# Reshaping a Nanobody Interface on a Bacterial Hydratase

The surface that this nanobody covers is a patch where strands meet loops. It is chemically mixed: greasy side chains and bare glycine backbone lie close to arginines and acidic residues. The target is 2-keto-4-pentenoate hydratase from Oxalobacteraceae, an enzyme family known from the bacterial breakdown of aromatic compounds. Every structure and every verdict on binding below was computed from a modelled interface, and none was measured.

Target sequence: MTASTSPQQELAALLSKAYGDRIALECIPAELEPGSSEQAYQVQSAMLAYRQARIGGWKVGARSADGPVQGAPLPAERIYSATSVIERGDYPVLGIELEIMFCFDRDIEPGDAPLTPAQVLRNVGAMAASIEIVSSRIGGWPEVPKLLQLADLQNHGALIGGEFIGYDAGFPFTNPVAHLTLGGRDIFNGNGSNPAGDPRRLLTWLVQHCSAQGIAIPRGTVITTGSYTGMHFPDEPGLVIGQIAGLPPIHFELA

Starting nanobody sequence: EVKLVESGGGLVQPGGSLRLSCAASGSVTFILVMGWYRQTPGKQRDLVADIRHSGGKDYGDSVKGRFTISRDNTKNTVYLQMNSLKPEDTAVYYCYGYYPAVLQYWGQGTQVTVSS

Structure prediction before any mutation:
Amino acid sequence: MTASTSPQQELAALLSKAYGDRIALECIPAELEPGSSEQAYQVQSAMLAYRQARIGGWKVGARSADGPVQGAPLPAERIYSATSVIERGDYPVLGIELEIMFCFDRDIEPGDAPLTPAQVLRNVGAMAASIEIVSSRIGGWPEVPKLLQLADLQNHGALIGGEFIGYDAGFPFTNPVAHLTLGGRDIFNGNGSNPAGDPRRLLTWLVQHCSAQGIAIPRGTVITTGSYTGMHFPDEPGLVIGQIAGLPPIHFELA
Amino acid sequence: EVKLVESGGGLVQPGGSLRLSCAASGSVTFILVMGWYRQTPGKQRDLVADIRHSGGKDYGDSVKGRFTISRDNTKNTVYLQMNSLKPEDTAVYYCYGYYPAVLQYWGQGTQVTVSS
Repeated sequence: MTASTSPQQELAALLSKAYGDRIALECIPAELEPGSSEQAYQVQSAMLAYRQARIGGWKVGARSADGPVQGAPLPAERIYSATSVIERGDYPVLGIELEIMFCFDRDIEPGDAPLTPAQVLRNVGAMAASIEIVSSRIGGWPEVPKLLQLADLQNHGALIGGEFIGYDAGFPFTNPVAHLTLGGRDIFNGNGSNPAGDPRRLLTWLVQHCSAQGIAIPRGTVITTGSYTGMHFPDEPGLVIGQIAGLPPIHFELA
Repeated sequence: EVKLVESGGGLVQPGGSLRLSCAASGSVTFILVMGWYRQTPGKQRDLVADIRHSGGKDYGDSVKGRFTISRDNTKNTVYLQMNSLKPEDTAVYYCYGYYPAVLQYWGQGTQVTVSS
């Protein structure tokens, strides 16, 4: 193995240590900032390697219905059930987002031919509500360059998964009714909206992204697909309850 | 906690039939894949059959056409109808359940013996 360290490997080491220590770094040397999405994805892969972390899930998202998609792997140790307690002090920044997550019921192997969107959807076996805990390993967030945020696992803190049901292709994925409360107070109540439009299109991107990187997606891997409720920053402890109509509700204690 | 409980094993003559069942109990209400593996002494477990919540099925090559898997999603129960049994089918049969977030659970196993 060559002894030289690339900027991507160096940044991954810094972010991996901050991730494990549950801190935000005060600054990142400018020479370590990724110059492209490809470099940011290299940092993501190196981060998981440095931590020897198993991929337990993925996050994927887009800023518009036709816009570019991006994502990040989610370490299995930061994926929790709905009965978990989340400590606010464990996260330098803590935002919450209510989302839908999916999983495939077949392994998706890297391959020569890309799957069509219809072929990808035929592999979807289950769906559930999820809550993403958004955080950062970089001080000054949200005033952090976008490629640094992408390298920083696109601001992943944790994922709380709800109870799955079988995949329902007829579900109103574009604008489901959504309700999010903290300590009984409404944070969001109304028709949810996902910036990606129908978030199922993000699954196709993920399959292509993983195939290009030689990464398999084992069946049961959870894939969370972006917020229906925007991002909210709780400033007090309490019970968080999220519900997307038609899916079992999700809850967790924010301490 | 999820527990898988098998039943229906036993001794049967070649050419005979057995029906295995496996019920999941505990607080979980959704199982992505349920199925059966079998193991003979000194060998790794081999897939016999599995069935996805949606109804899609896979069979091991040696049992295709002789065994039929089915599941009742409301009871979280999987069934294996084993017809035209051969001495080579003698094994401990393990139920398994595969859950989202790449979690799996195994039953304790039930002995199937095919012998004259």

Numbering runs sequentially along each chain as shown, not by an antibody scheme.

In the starting model, CDR1 of the binder placed Phe30 against the target's Ala126, Phe164, Ile165 and Gly166, and Leu32 against Cys103, Asp105 and Gly125. CDR2 supplied Asp50, in a salt bridge with the target's Arg219, and Arg52, beside Asp105 and Arg106. CDR3 added Tyr98, Pro100 and Ala101. Each variant below is compared with the parent, the best design up to that point.

## L32Y, Y98Q and A101Y

This variant changed one CDR1 residue and two in CDR3. In the parent, Leu32 packed on the target's Cys103, Asp105 and Gly125. The Tyr98 side chain hydrogen-bonded to the backbone of Arg219, and Ala101 paired backbone to backbone with Gly220.

The prediction attached to the three mutations was that they seemed to hurt binding badly, so the parent stayed. The model gave no reliable placement for the new side chains. The bulk of two added tyrosines may have been hard to fit, but the trio cannot be separated.

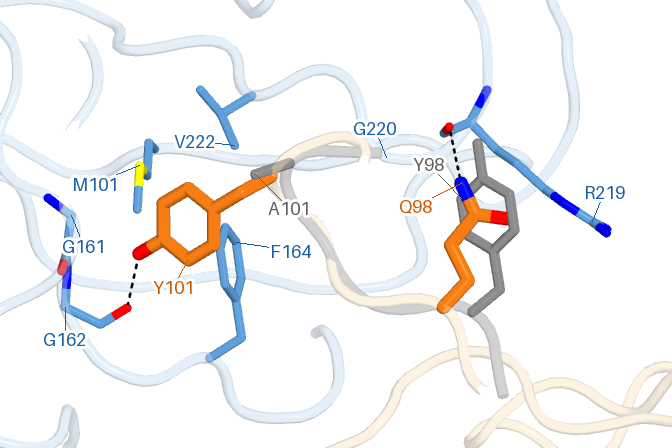
Y98Q and A101Y in CDR3, with the old side chains in gray, the new ones in orange and target residues including Phe164, Arg219, Gly220 and Val222 in blue. Throughout, dashed lines are the polar contacts of just the one model drawn; the text follows the consensus of the predictions, so the two can differ.

## F30S and P100S

Two hydrophobic residues became serine. Phe30 in CDR1 had covered the target's Ala126, Phe164, Ile165 and Gly166, while Pro100 in CDR3 had rested on Cys103 and Phe164.

Under F30S and P100S, the predicted affinity moved sharply downward, and the parent was kept. No dependable interface was modelled. Serine is small and polar, so it probably could not replace the hydrophobic contact around Phe164.

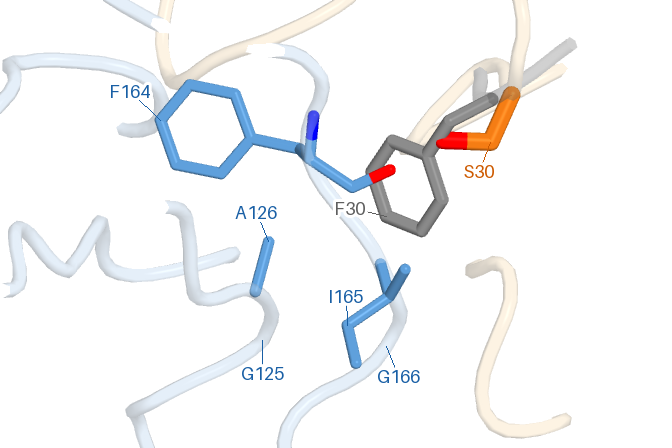
F30S laid onto the parent's pose, near target residues Gly125, Ala126, Phe164, Ile165 and Gly166.

## L32N and A101I

Here Leu32, in contact with the target's Cys103, Asp105 and Gly125, became asparagine. Ala101, with its backbone hydrogen bond to Gly220, became isoleucine.

Probably, by the model's estimate, L32N and A101I left the binder holding the target far less tightly. The parent remained in place. The new contacts could not be assigned with confidence. Asparagine is close to leucine in size but polar, which may have suited the neighborhood of Cys103 poorly.

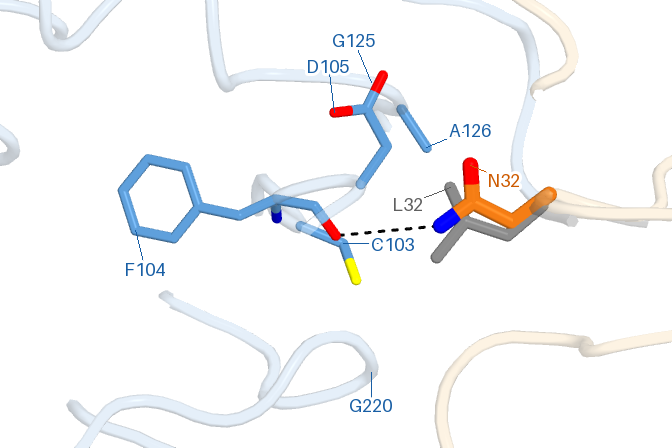
L32N in CDR1, beside target residues Cys103, Phe104, Asp105, Gly125, Ala126 and Gly220.

## T29K, F30I and L32G

All three mutations fell in CDR1. Thr29 had hydrogen-bonded to the target's Glu163, Phe30 had covered Ala126 and the stretch from Phe164 to Gly166, and Leu32 had packed on Cys103, Asp105 and Gly125.

The prediction for this variant was that its mutations seemed to hurt binding severely, and the parent was retained. Its pose was too uncertain to read. Glycine has no side chain to replace Leu32, a likely part of the loss, though lysine and isoleucine changed at the same time.

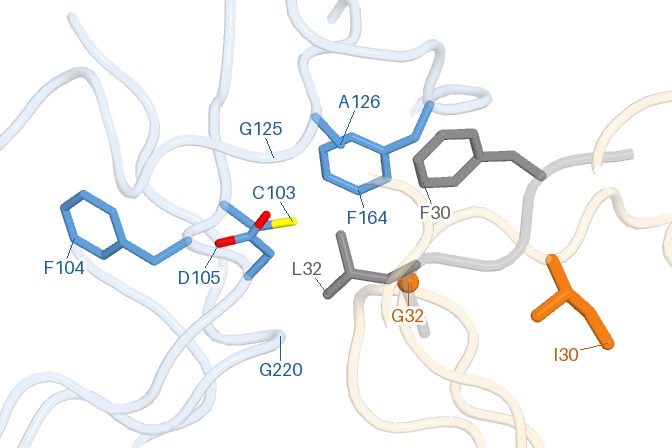
F30I and L32G in CDR1, near target residues Cys103, Asp105, Gly125, Ala126 and Phe164.

## H53Y, S54N and A101V

Two mutations lay in CDR2, where His53 grazed the target's Gly166 and Ser54 grazed Asp105. The third replaced Ala101 in CDR3, which held Gly220 through a backbone hydrogen bond.

Under H53Y, S54N and A101V, predicted affinity stayed about where it was, and the parent was not replaced. Tyr53 packed on Gly166, and the Asn54 side chain hydrogen-bonded to the backbone of Tyr167. Val101 packed on Gly56 and Val222 but lost the backbone bond to Gly220. These gains and that loss may have roughly cancelled.

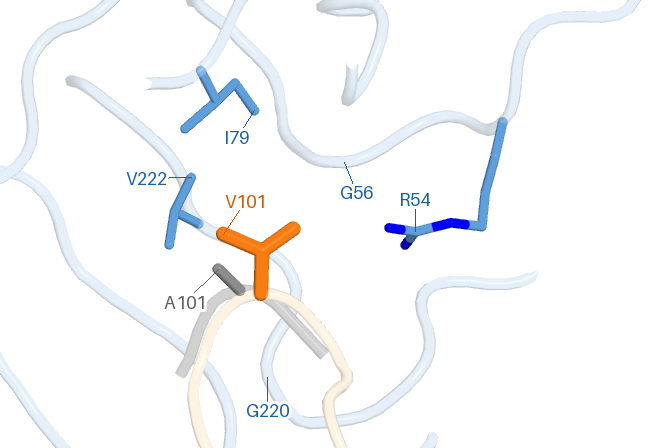
A101V in CDR3, beside target residues Arg54, Gly56, Ile79, Gly220 and Val222.

## R52E, S54H and Y96Q

In CDR2, Arg52 had packed on the target's Asp105 and Arg106, close to the like charge of Arg106, while Ser54 only brushed Asp105. In CDR3, Tyr96 lightly touched Arg219.

Probably, on the computed evidence, these mutations left the binder gripping the target far less tightly, so the parent stood. Glu52 still packed on Asp105, and His54 hydrogen-bonded to the same residue. Gln96 made no steady contact, and Thr29 lost its bond to Glu163. Placing the negative charge of Glu52 beside the negative Asp105 was a likely cost.

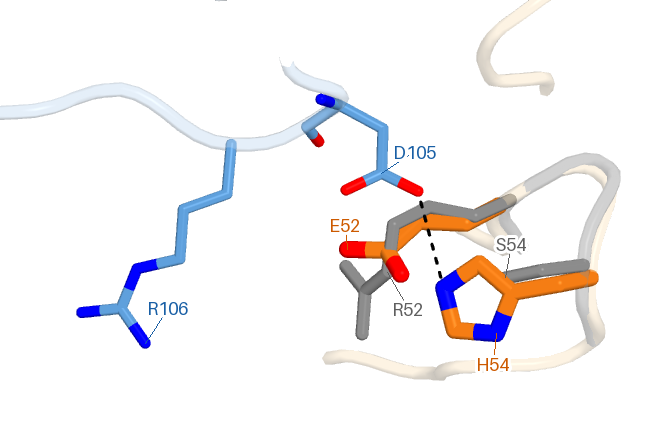
R52E and S54H in CDR2, facing target residues Asp105 and Arg106.

## F30Y, R52W and P100K

One residue changed in each CDR. Phe30 had covered the target's Ala126, Phe164, Ile165 and Gly166; Arg52 had packed on Asp105 and Arg106; Pro100 had packed on Cys103 and Phe164.

The prediction for F30Y, R52W and P100K was that together they seemed to do great harm to binding. The parent was carried on. No firm contacts could be drawn from the model. A charged lysine is an unlikely partner for Cys103 and Phe164, but the contributions were not isolated.

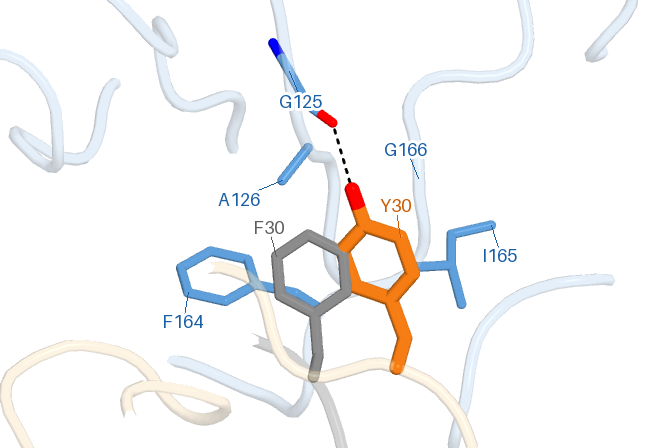
F30Y in CDR1, near target residues Gly125, Ala126, Phe164, Ile165 and Gly166.

## R52F and A101L

Arg52 again gave up its place beside the target's Asp105 and Arg106, this time to phenylalanine. In CDR3, leucine replaced Ala101, the backbone partner of Gly220.

Under R52F and A101L, predicted affinity dropped steeply, leaving the parent unchanged. Phe52 still packed on Asp105 and Arg106, and Tyr98 gained contact with Gly220. Leu101 packed on Val222 but lost its backbone bond. An uncharged aromatic ring was probably a poor match for two charged neighbors.

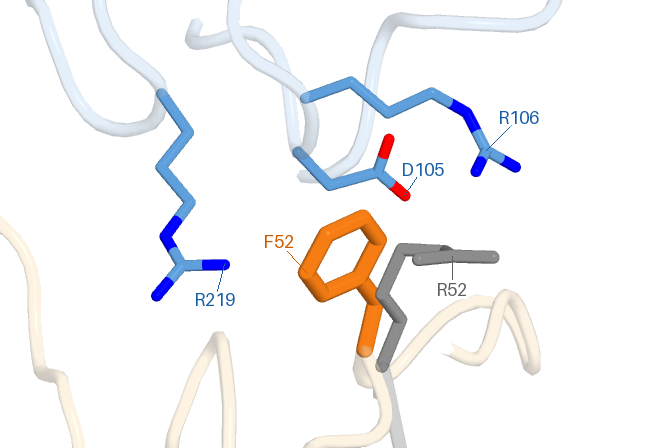
R52F in CDR2, beside target residues Asp105, Arg106 and Arg219.

## V33I and R52G

Val33, in CDR1, had packed on the target's Arg219. Arg52, in CDR2, had lain against Asp105 and Arg106. The mutations lengthened the first side chain and removed the second.

Probably, V33I and R52G left the binder holding the target more tightly, according to the prediction, and this variant became the new parent. Ile33 packed on Asp105 and Arg219, while Gly52 only grazed Asp105. The backbones of His53 and Ser54 hydrogen-bonded to Asp105, and His53 packed on Gly166. Yet Tyr98 lost its bond to and packing on Arg219, and Ala101 lost its bond to Gly220. The contacts therefore do not fully explain the gain.

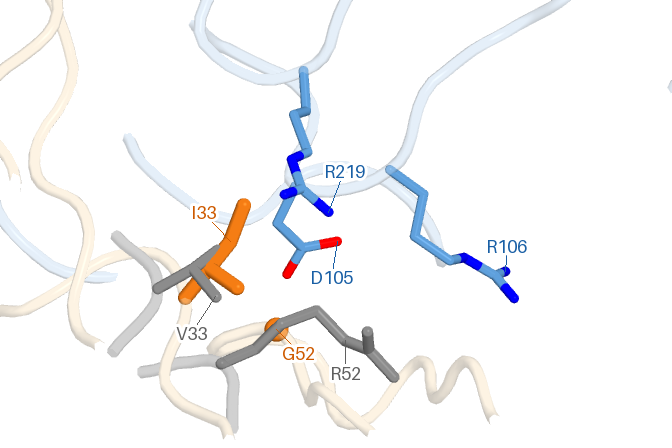
V33I and R52G, beside target residues Asp105, Arg106 and Arg219.

## T29G, G52R and Y98L

The new parent's Thr29, Gly52 and Tyr98 all made only slight contact: with the target's Glu163, with Asp105, and with Arg219 and Gly220, respectively. This variant restored arginine at position 52 and changed the other two.

The prediction attached to T29G, G52R and Y98L was that they seemed to help binding, and the variant became the parent. Gly29 made no steady contact. Arg52 packed on Asp105, again near Arg106, and Leu98 packed on Arg219. Contacts from Leu32 to Gly125 and from His53 to Asp105 and Gly166 were lost. The backbone of Ala101 bonded to Arg54 and Gly220, and that of Val102 to Gly220; these bonds may have contributed to the gain.

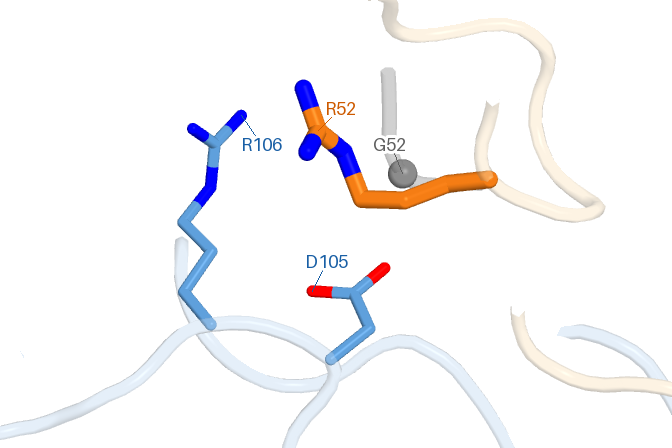
G52R in CDR2, facing target residues Asp105 and Arg106.

## F30L, I33L and S54T

Phe30 still covered the target's Ala126, Phe164, Ile165 and Gly166, and Ile33 packed on Arg219. Ser54, in CDR2, grazed Asp105.

Under F30L, I33L and S54T, predicted affinity moved far downward, and the parent was kept. Leu33 still packed on Arg219, and Thr54 touched Asp105 and Gly125 only lightly. Leu30 packed on Phe164 alone. Leucine is smaller than phenylalanine and lacks its ring, which probably explains the reduced coverage there.

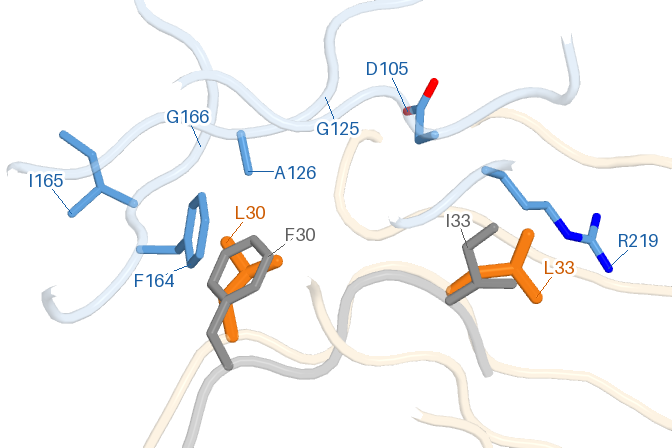
F30L and I33L in CDR1, near target residues Asp105, Ala126, Phe164, Ile165, Gly166 and Arg219.

## R52Y and A101S

Arg52 packed on the target's Asp105, with the like charge of Arg106 nearby. The backbone of Ala101 bonded to both Arg54 and Gly220.

Probably, the computed result suggested, R52Y and A101S left the binder holding the target less tightly, so the parent remained. Tyr52 packed on Asp105 and Arg106 and hydrogen-bonded to Arg106. The binder's Asp58 formed a salt bridge with Arg106, and Ser101 kept both backbone bonds. These contacts do not account for the decline.

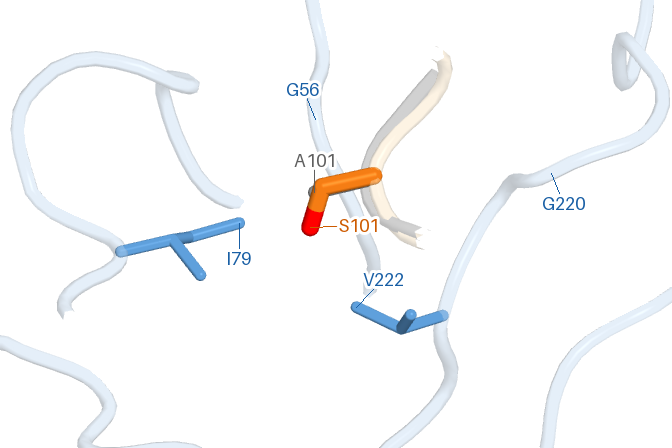
A101S in CDR3, beside target residues Gly56, Ile79, Gly220 and Val222.

## S54N, A101V and V102I

Ser54 grazed the target's Asp105. In CDR3, the backbones of Ala101 and Val102 each bonded to Arg54 and Gly220, and Val102 also packed on Gly220.

The prediction for S54N, A101V and V102I was that they seemed to improve binding, and the variant became the parent. Asn54 still only grazed Asp105. Val101 kept both backbone bonds and packed on Gly56, Ile79 and Val222. Ile102 kept its bond to Gly220 and packed on Pro218 and Gly220, and Arg52 packed on Arg106 as well. Added hydrophobic contact in CDR3, with Gly220 still bonded, was a plausible source of the gain.

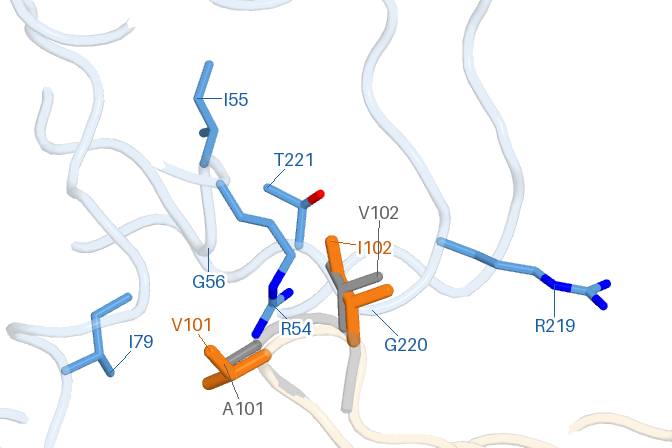
A101V and V102I in CDR3, beside target residues Arg54, Gly56, Ile79, Arg219, Gly220 and Thr221.

## I33Y, Y96Q and I102Y

Ile33 packed on the target's Arg219, which Tyr96 merely grazed. Ile102 packed on Pro218 and Gly220 and bonded to Gly220 through its backbone.

Under I33Y, Y96Q and I102Y, predicted affinity moved downward, and the parent was retained. The Tyr33 side chain hydrogen-bonded to the backbone of Asp105. Tyr102 touched residues from Arg54 to Thr221, with side-chain bonds to the backbone of Ile55 and to Thr221. But position 102 lost its backbone bond to Gly220, Val101 lost its bond to Arg54, and Leu98 no longer packed on Arg219. The new contacts perhaps did not repay those losses.

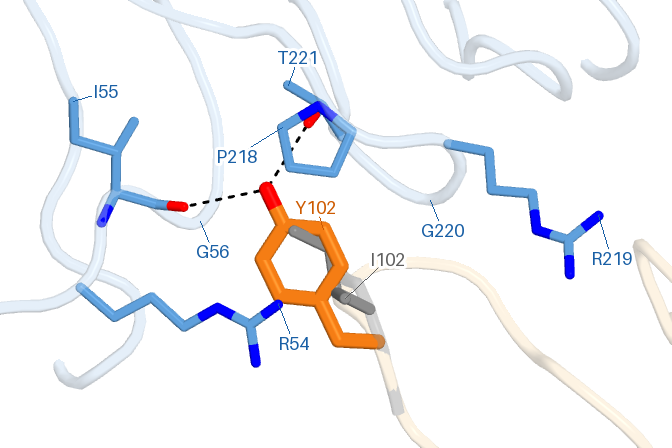
I102Y in CDR3, beside target residues Arg54, Ile55, Gly56, Pro218, Arg219, Gly220 and Thr221.

## I33E and R52W

Ile33 packed on the target's Arg219, and Arg52 on Asp105 and Arg106. The mutations put an acid at the first position and a large aromatic ring at the second.

The prediction attached to I33E and R52W was that the pair seemed to hurt binding badly, and the parent was not displaced. Glu33 formed a salt bridge with Arg219, and Trp52 still packed on Asp105 and Arg106. Since Asp50 already paired with Arg219, a second acid there may have added little.

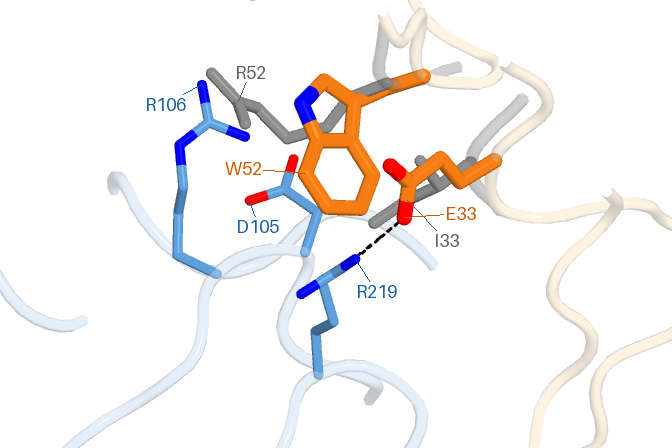
I33E and R52W, beside target residues Asp105, Arg106 and Arg219.

## The Final Design

The best design overall was the parent formed by S54N, A101V and V102I. Relative to the start, it also carried T29G, V33I and Y98L, with arginine at position 52 as in the original. Its predicted binding was far better than that of the starting nanobody.

Final nanobody sequence: EVKLVESGGGLVQPGGSLRLSCAASGSVGFILIMGWYRQTPGKQRDLVADIRHNGGKDYGDSVKGRFTISRDNTKNTVYLQMNSLKPEDTAVYYCYGLYPVILQYWGQGTQVTVSS

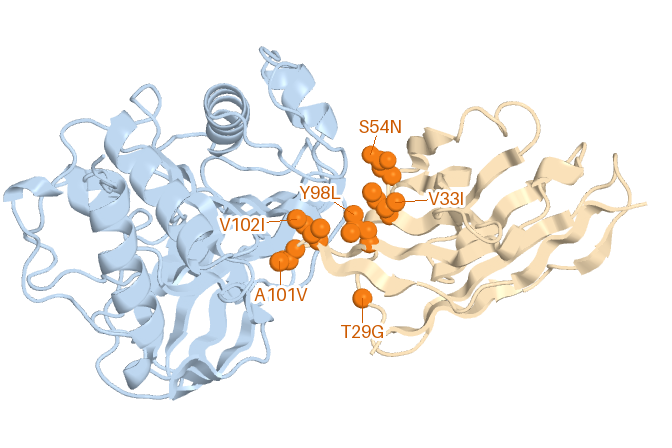
The whole final complex, with the target in pale blue, the binder in pale orange and the side chains changed from the start as orange spheres.

## What This Target Wants from a Binder

The predictions favor a hydrophobic CDR1 anchor. Phenylalanine at position 30 suits the target's Ala126 and Phe164 to Gly166, and leucine at 32 suits Cys103 and Asp105. Every replacement tried at either position came with a large predicted loss, though always alongside other mutations. Proline at 100, against Cys103 and Phe164, looks similarly worth keeping; serine and lysine there were tested only together with changes at Phe30.

Around Arg219, the favored arrangement is Asp50 for charge, with isoleucine at 33 and leucine at 98 for packing. Glutamate at 33 was not favored, even with a salt bridge.

Position 52 is best filled by arginine, beside Asp105 and Arg106. Glutamate and aromatic residues there accompanied losses, while glycine appeared in one improved variant, so arginine is favored rather than proven essential.

In CDR3, the predictions favor valine at 101 and isoleucine at 102: modest hydrophobic side chains that pack near Gly56, Ile79, Pro218 and Val222 while the backbone holds Gly220. Larger residues at 101, and tyrosine at 102, appeared only in weaker variants. The broader caution is that an added contact, even a hydrogen bond or salt bridge, did not reliably bring a better prediction.